Mutating a minibinder against an ORF6N domain protein

The target is a bacterial ORF6N domain protein: MSEKVKDNGRKGTIALERIESVILLIRDERVILDNDLARLYGIETRRLNEQVRRNADRFPHDFMFQVSSEEFETLKSHFATSRSGWDGRRKLPLAFTEHGAIMAASVLNTPLAVEMSIFVVRAFIRMRSFLASHKELALKVGTCQ

The starting binder is: MTPKEIKEFAEEYFKKVPGVDAEVSEKRNGVFVKATRRSRVRYALLSAGYKNPKAMLAMLLSN

Computed backbone of the complex, before any changes:
Amino acid sequence: MSEKVKDNGRKGTIALERIESVILLIRDERVILDNDLARLYGIETRRLNEQVRRNADRFPHDFMFQVSSEEFETLKSHFATSRSGWDGRRKLPLAFTEHGAIMAASVLNTPLAVEMSIFVVRAFIRMRSFLASHKELALKVGTCQ
Amino acid sequence: MTPKEIKEFAEEYFKKVPGVDAEVSEKRNGVFVKATRRSRVRYALLSAGYKNPKAMLAMLLSN
């Protein structure tokens, strides 16, 4: 366990590896689920979802989607934070793409969310998706309008 | 595809890819995949009825 990663002196790499471990591939999209994204941004999931709902027009389907009941059934045993299932919450989780995670940080606009969103974007890039470099460039130059 | 068929497909897919330690878990409504390569872990959900499991597995393993 401790020997799988050369972690003596690993600084930002350990943070990125932790974020990468909560990125899932669903529906051909790399996403982070709402409970994991909220934890990274230092807020409760309920608060994140409230802000997303209040700003729904900033979250088109390629930024965020709701996990289906069938998908959730498959994911249940692998939720790192299964504690949310104990309190009877039956709302299906939201899944955020890279640009969805960026938009969420923007609507939250807290110092921690803004700071963490940089590491989240870097983790998505590091996953070496087909679009890692090109997606970041396209977003920066506004070609995805 | 049924979850069983997706699991069998994924297991055959990973046999052809060197250097990957893959765990494929069949569930009622799909398959959950945990793939480890070079100590980096990747996760995918392949829902029953999804049309393109090959493309998702390729994305999962992209370097």

All structures and binding effects here come from computational prediction, and none is an experimental measurement.

Step 1. Q: Binder Lys54, in the second helix, has no steady contact with the target. What follows from Lys54 to Arg? A: The mutation is predicted to strengthen binding, and this design becomes the reference. Arg54 keeps the positive charge and reaches slightly farther, but it only grazes target Cys144, which hardly explains the gain.

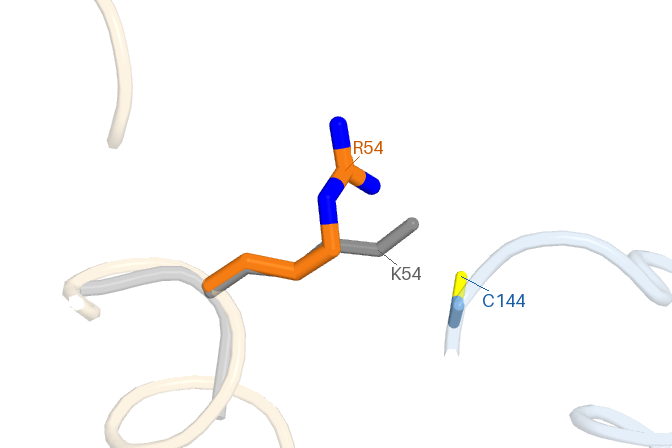
Lys54 to Arg near target Cys144, with the old side chain gray, the new one orange and target residues blue, as in all close-ups. Dashes in these pictures mark polar contacts in a single prediction; the text goes by what most predictions agree on, which may be fewer bonds.

Step 2. Q: Binder Lys27, in the first strand, rests on target Thr74 and hydrogen-bonds to Ser77. Binder Arg40, in the third strand, lies near the like charge of target Arg126. What about Lys27 to Thr with Arg40 to Glu? A: The pair is predicted to weaken binding, so the reference stays. Thr27 packs against and hydrogen-bonds to Thr74 but loses Ser77. Glu40 removes the like charge yet finds no steady partner. Either mutation could be responsible.

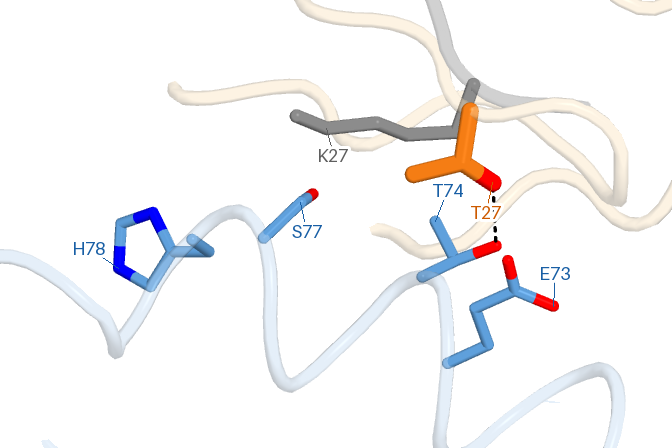
Lys27 to Thr beside target Thr74 and Ser77.

Step 3. Q: Binder Tyr13, in the first helix, makes no lasting target contact. How does Tyr13 to Phe fare? A: It is predicted to be damaging and is dropped. Phe13 also stays off the target, so contacts offer no explanation. The missing hydroxyl may matter within the binder itself.

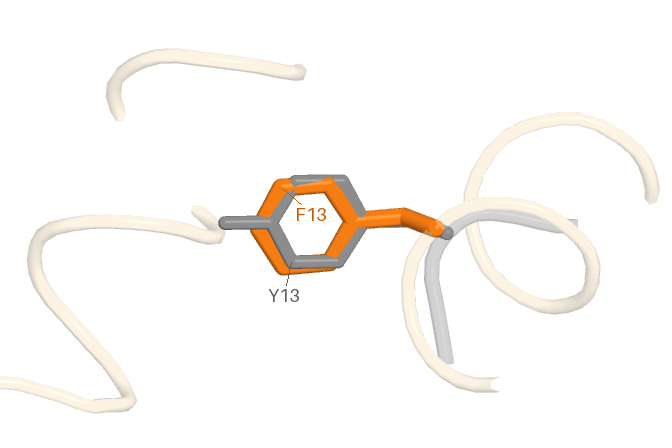
Tyr13 to Phe, with no target residue near enough to draw.

Step 4. Q: Binder Phe32, in the second strand, packs against target Leu75, His78 and Phe79. Binder Tyr43, in the third, touches target Leu24 and Phe79 and pairs its backbone with Leu25. What happens with Phe32 to Val and Tyr43 to Asp? A: Predicted binding weakens sharply, and both are discarded. The binder can no longer be placed with confidence. Replacing these rings with a small side chain and a charged one probably uncovers a largely hydrophobic patch, though their separate effects are unknown.

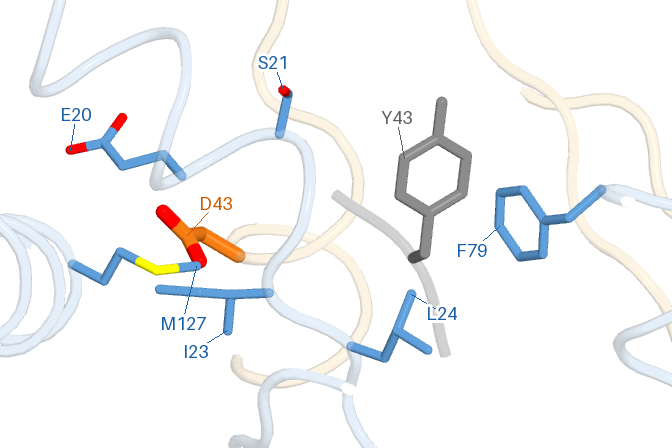
Tyr43 to Asp near target Leu24 and Phe79.

Step 5. Q: Binder Met56, in the second helix, lies against target Leu25 and Asp28. What does Met56 to Pro do? A: It is predicted to be severely damaging, and the reference is unchanged. No reliable bound structure emerges. Proline lacks both methionine's reach and the backbone NH that a helix uses, so packing and helix shape may suffer together.

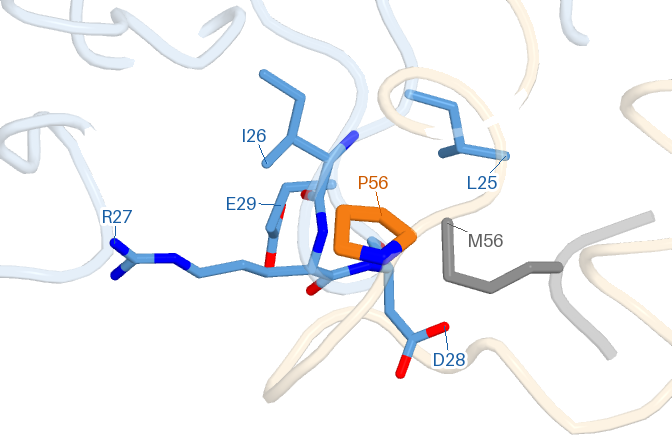
Met56 to Pro near target Leu25 and Asp28.

Step 6. Q: Binder Arg28 sits in a loop without a steady target partner, while Arg40 remains close to target Arg126. What of Arg28 to Tyr with Arg40 to Gln? A: These are predicted to weaken binding greatly and are set aside. The binder's position becomes uncertain, leaving no new contacts to interpret. Both attempts to remove the charge at position 40 fare worse, but each includes another mutation.

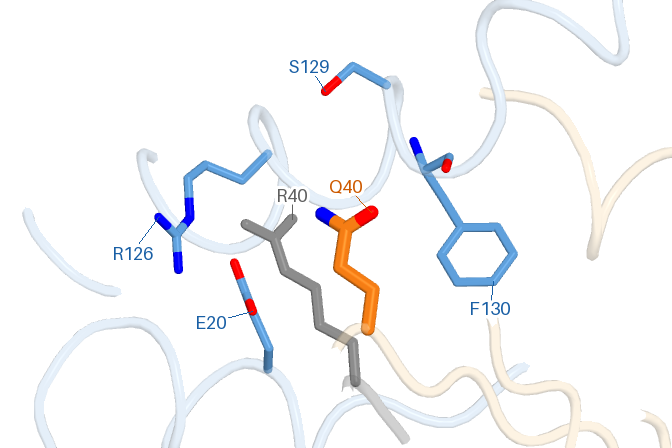
Arg40 to Gln near target Glu20 and Arg126.

Step 7. Q: Binder Phe32 covers target Leu75, His78 and Phe79, and binder Met56 meets target Leu25 and Asp28. What comes of Phe32 to Met with Met56 to Tyr? A: A large loss of binding is predicted, so neither is kept. The model finds no dependable arrangement. Both sites remain largely hydrophobic, which suggests that shape matters at one or both: a flexible chain is not interchangeable with a flat ring.

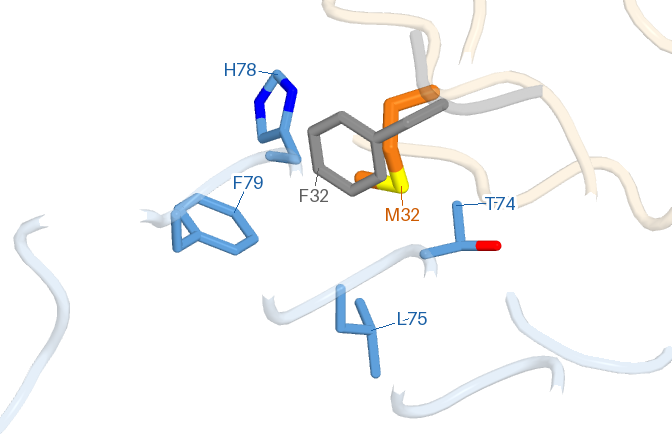
Phe32 to Met beside target Leu75, His78 and Phe79.

Step 8. Q: Binder Lys16, in the first helix, has no steady target contact, whereas Lys27 touches target Thr74 and Ser77. How do Lys16 to Ser and Lys27 to Asn perform? A: Together they are predicted to be advantageous and give the new reference. Ser16 stays off the target, and Asn27 hydrogen-bonds to Thr74. Elsewhere, binder Ser62 gains packing against target Ser129, and binder Asn63 bonds to the backbone of target Arg126. Thr27 also bonds to Thr74 in step 2, so that bond alone is a doubtful explanation.

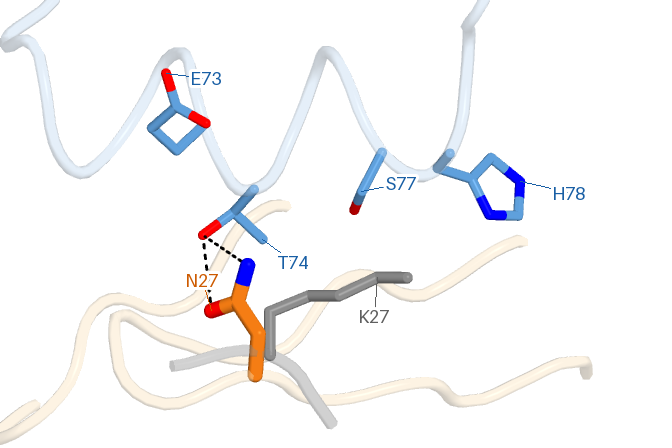
Lys27 to Asn beside target Thr74 and Ser77.

Step 9. Q: Binder Leu45, in the third strand, pairs its backbone with target Leu25 and packs against Glu71, Thr74 and Leu75. The binder's terminal Asn63 bonds to the backbone of target Arg126 and touches Arg126 and Met127. What follows from Leu45 to Val with Asn63 to Tyr? A: The combination is predicted to weaken binding and is not retained. Val45 keeps the same partners, while Tyr63 loses the hydrogen bond and only brushes Arg126. That loss is a plausible cause, although the shorter valine may also fit less snugly.

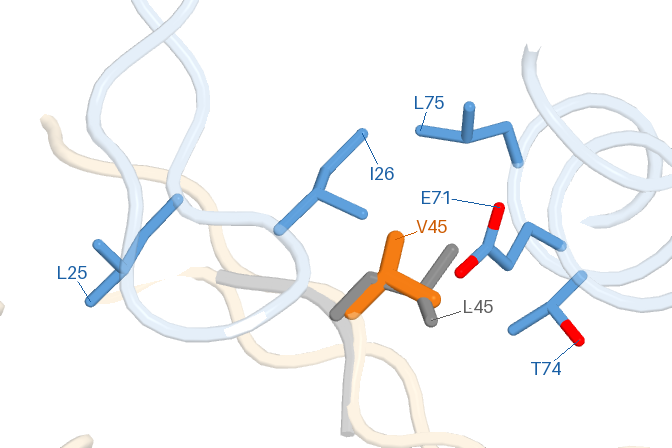
Leu45 to Val among target Leu25, Glu71, Thr74 and Leu75.

Step 10. Q: Neither binder Tyr13 nor Ala58, in the second helix, steadily touches the target. What about Tyr13 to Phe with Ala58 to Gly? A: The pair is predicted to be damaging, and the reference holds. Phe13 now meets target Val141, and Gly58 has no partner. Binder Lys34 gains target His78, while binder Ser62 shifts from target Ser129 to Phe130. New contacts need not bring a gain: Phe13 is already unfavorable alone in step 3, and glycine may loosen the helix.

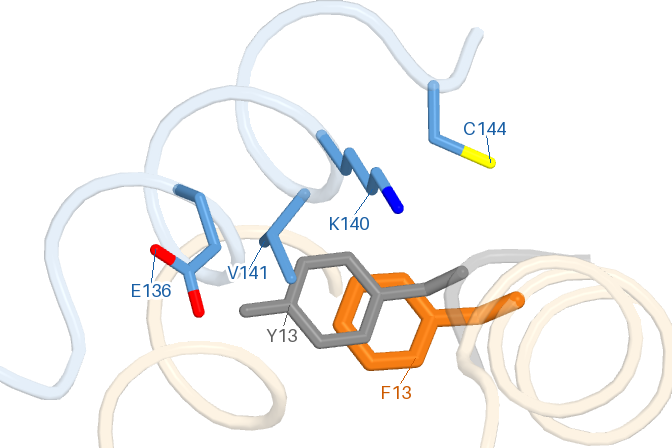
Tyr13 to Phe near target Val141.

Step 11. Q: Binder Gly30 and Val31, in the second strand, only skim target Thr74. What happens with Gly30 to Thr and Val31 to Tyr? A: They are predicted to weaken binding drastically and are abandoned. No trustworthy complex results. Both add bulk, which may crowd the target or distort the strand leading to binder Phe32.

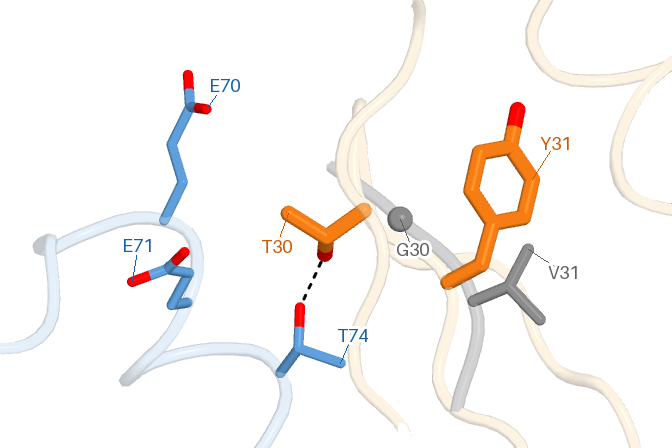
Gly30 to Thr and Val31 to Tyr near target Thr74.

Step 12. Q: Binder Ala44, in the third strand, packs against target Leu25, and binder Tyr50, in a loop, hydrogen-bonds to target Asp28. How do Ala44 to Phe and Tyr50 to Glu fare? A: The predicted damage is severe, so the reference stands. The binding mode is left unresolved. Phenylalanine may be too large beside Leu25, and glutamate may repel Asp28. Either could suffice.

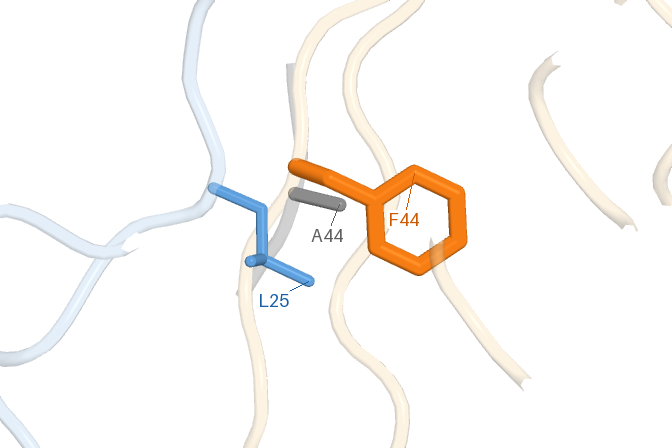
Ala44 to Phe beside target Leu25.

Step 13. Q: Binder loop residue Asn29 rests on target Glu70. Binder Ser62, near the chain's end, hydrogen-bonds to target Arg30 and the Met127 backbone and touches Ser129. What of Asn29 to His with Ser62 to Glu? A: This pair is predicted to strengthen binding and is carried forward. His29 keeps Glu70 and adds packing and a hydrogen bond with target Glu73. Glu62 gives up serine's bonds but touches and hydrogen-bonds to Ser129. A hydrogen-bond donor among glutamates and an acid near Arg30 both make chemical sense, though the credit cannot be divided.

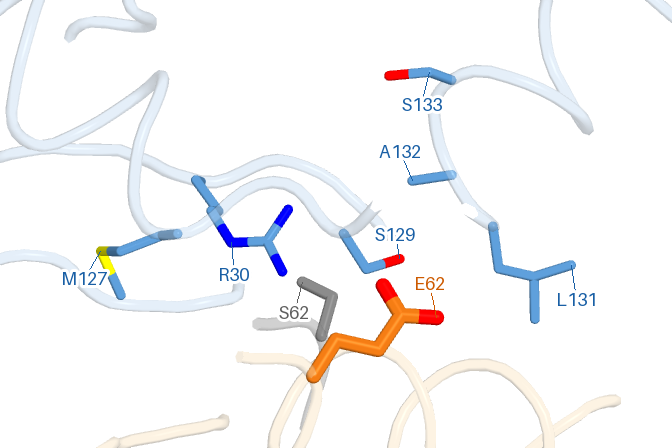
Ser62 to Glu near target Arg30, Met127 and Ser129.

Step 14. Q: Binder Tyr13 has no steady partner, while Tyr43 packs against target Leu24 and pairs its backbone with Leu25. What results from Tyr13 to Phe with Tyr43 to Lys? A: Binding is predicted to weaken greatly, and both are rejected. The binder has no well-defined placement. Phe13 costs less in steps 3 and 10, so suspicion falls on Lys43. As with aspartate in step 4, a charge probably substitutes poorly for the ring on this hydrophobic surface.

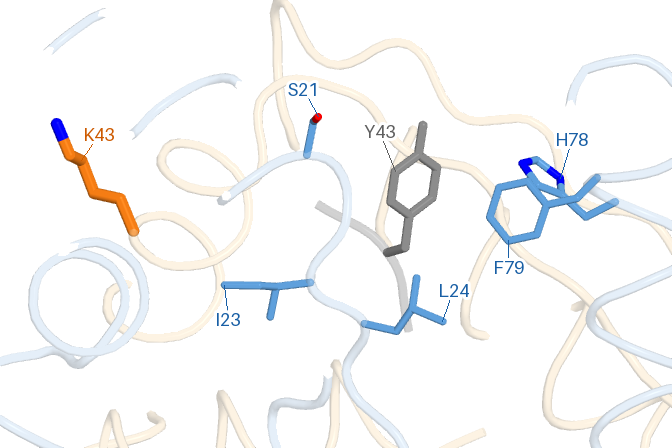
Tyr43 to Lys near target Leu24 and Phe79.

Step 15. Q: Binder Ser47, in the third strand, makes only glancing contact with target Glu71. What does Ser47 to Met do? A: It is predicted to be highly damaging, and the reference keeps its serine. The complex cannot be modelled confidently, and the loss of so slight a contact does not explain why.

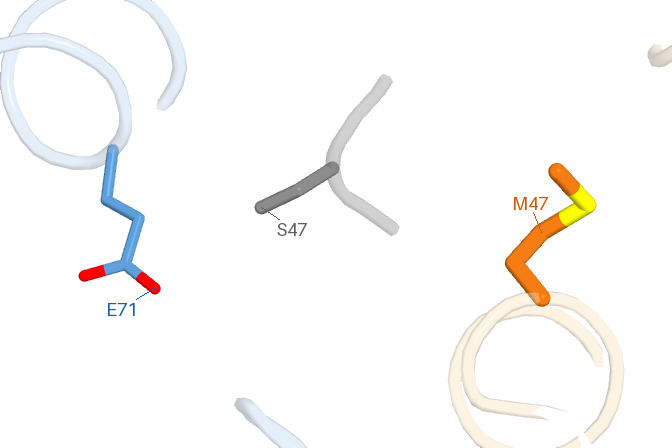
Ser47 to Met near target Glu71.

Step 16. Q: Binder Lys34, in the second strand, grazes target His78, as Ser47 does Glu71. What about Lys34 to Arg together with Ser47 to Met? A: The combination is predicted to be advantageous and becomes the reference. Met47 lies against target Glu70, Glu71 and Thr74, plausibly covering their nonpolar carbons. Binder Tyr50 leaves target Asp28, packs against Arg27, and hydrogen-bonds to the Arg27 backbone and to Glu71. Arg34 is the only difference from step 15, yet it has no steady target contact, so the reversal remains unexplained.

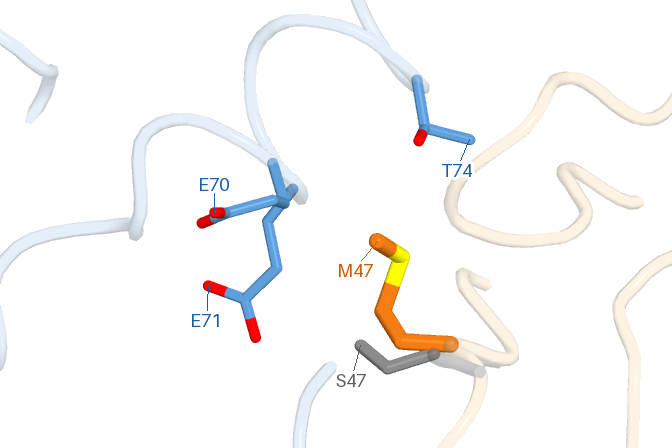
Ser47 to Met beside target Glu70, Glu71 and Thr74.

Step 17. Q: Binder Ala44 touches target Leu25. Binder Leu45 pairs with the Leu25 backbone and nestles among target Ile26, Glu71, Thr74 and Leu75. What follows from Ala44 to Met with Leu45 to Tyr? A: A steep fall in binding is predicted, and neither is adopted. No convincing bound arrangement remains. One or both larger side chains may push the paired strands apart, consistent with the enlargement of position 44 in step 12.

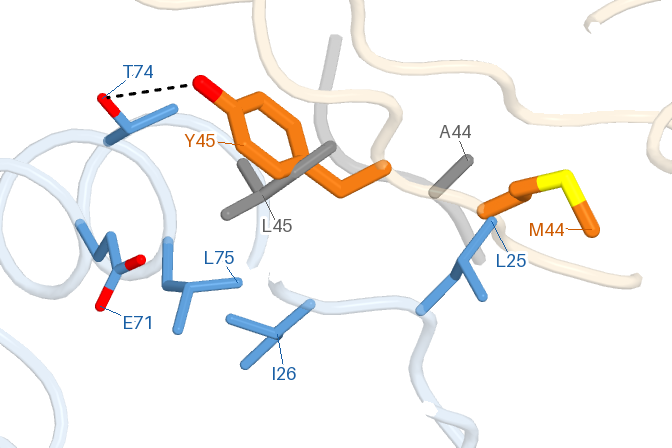
Ala44 to Met and Leu45 to Tyr near target Leu25, Ile26 and Leu75.

The best design is the reference from step 16, predicted to bind far better than the start, with a confidently modelled interface. It carries Lys16 to Ser, Lys27 to Asn, Asn29 to His, Lys34 to Arg, Ser47 to Met, Lys54 to Arg and Ser62 to Glu.

Its sequence is: MTPKEIKEFAEEYFKSVPGVDAEVSENRHGVFVRATRRSRVRYALLMAGYKNPRAMLAMLLEN

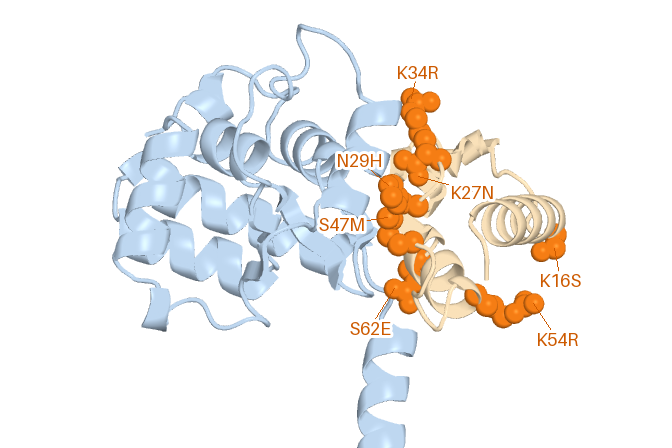
The final complex, with the target pale blue, the binder pale orange and side chains that differ from the start as orange spheres.

The predictions favor a binder strand that pairs with target Leu25 through the backbones of Tyr43 and Leu45, with a small Ala44 between them. Around it, they favor aromatic rings at binder positions 32 and 43 against the target patch of Leu24, Leu75, His78 and Phe79, leucine at 45, and methionine at 56 and 59 over target Leu25.

At the rim, the favored design uses polar partners. Binder Asn27 bonds to target Thr74, Arg28 and His29 to Glu73, Tyr50 to Arg27 and Glu71, and Asn63 to the backbone of Arg126 and Arg128. Binder Arg42 and Glu62 form salt bridges with target Glu20 and Arg30, respectively. The predictions also favor Tyr13 and Arg54, with little direct contact, and Met47 when Arg34 accompanies it.

They disfavor proline at binder position 56 and, on the evidence of paired mutations only, charge at 43, loss of the ring at 32, replacement of Arg40, and added bulk at 30, 31, 44 or 45.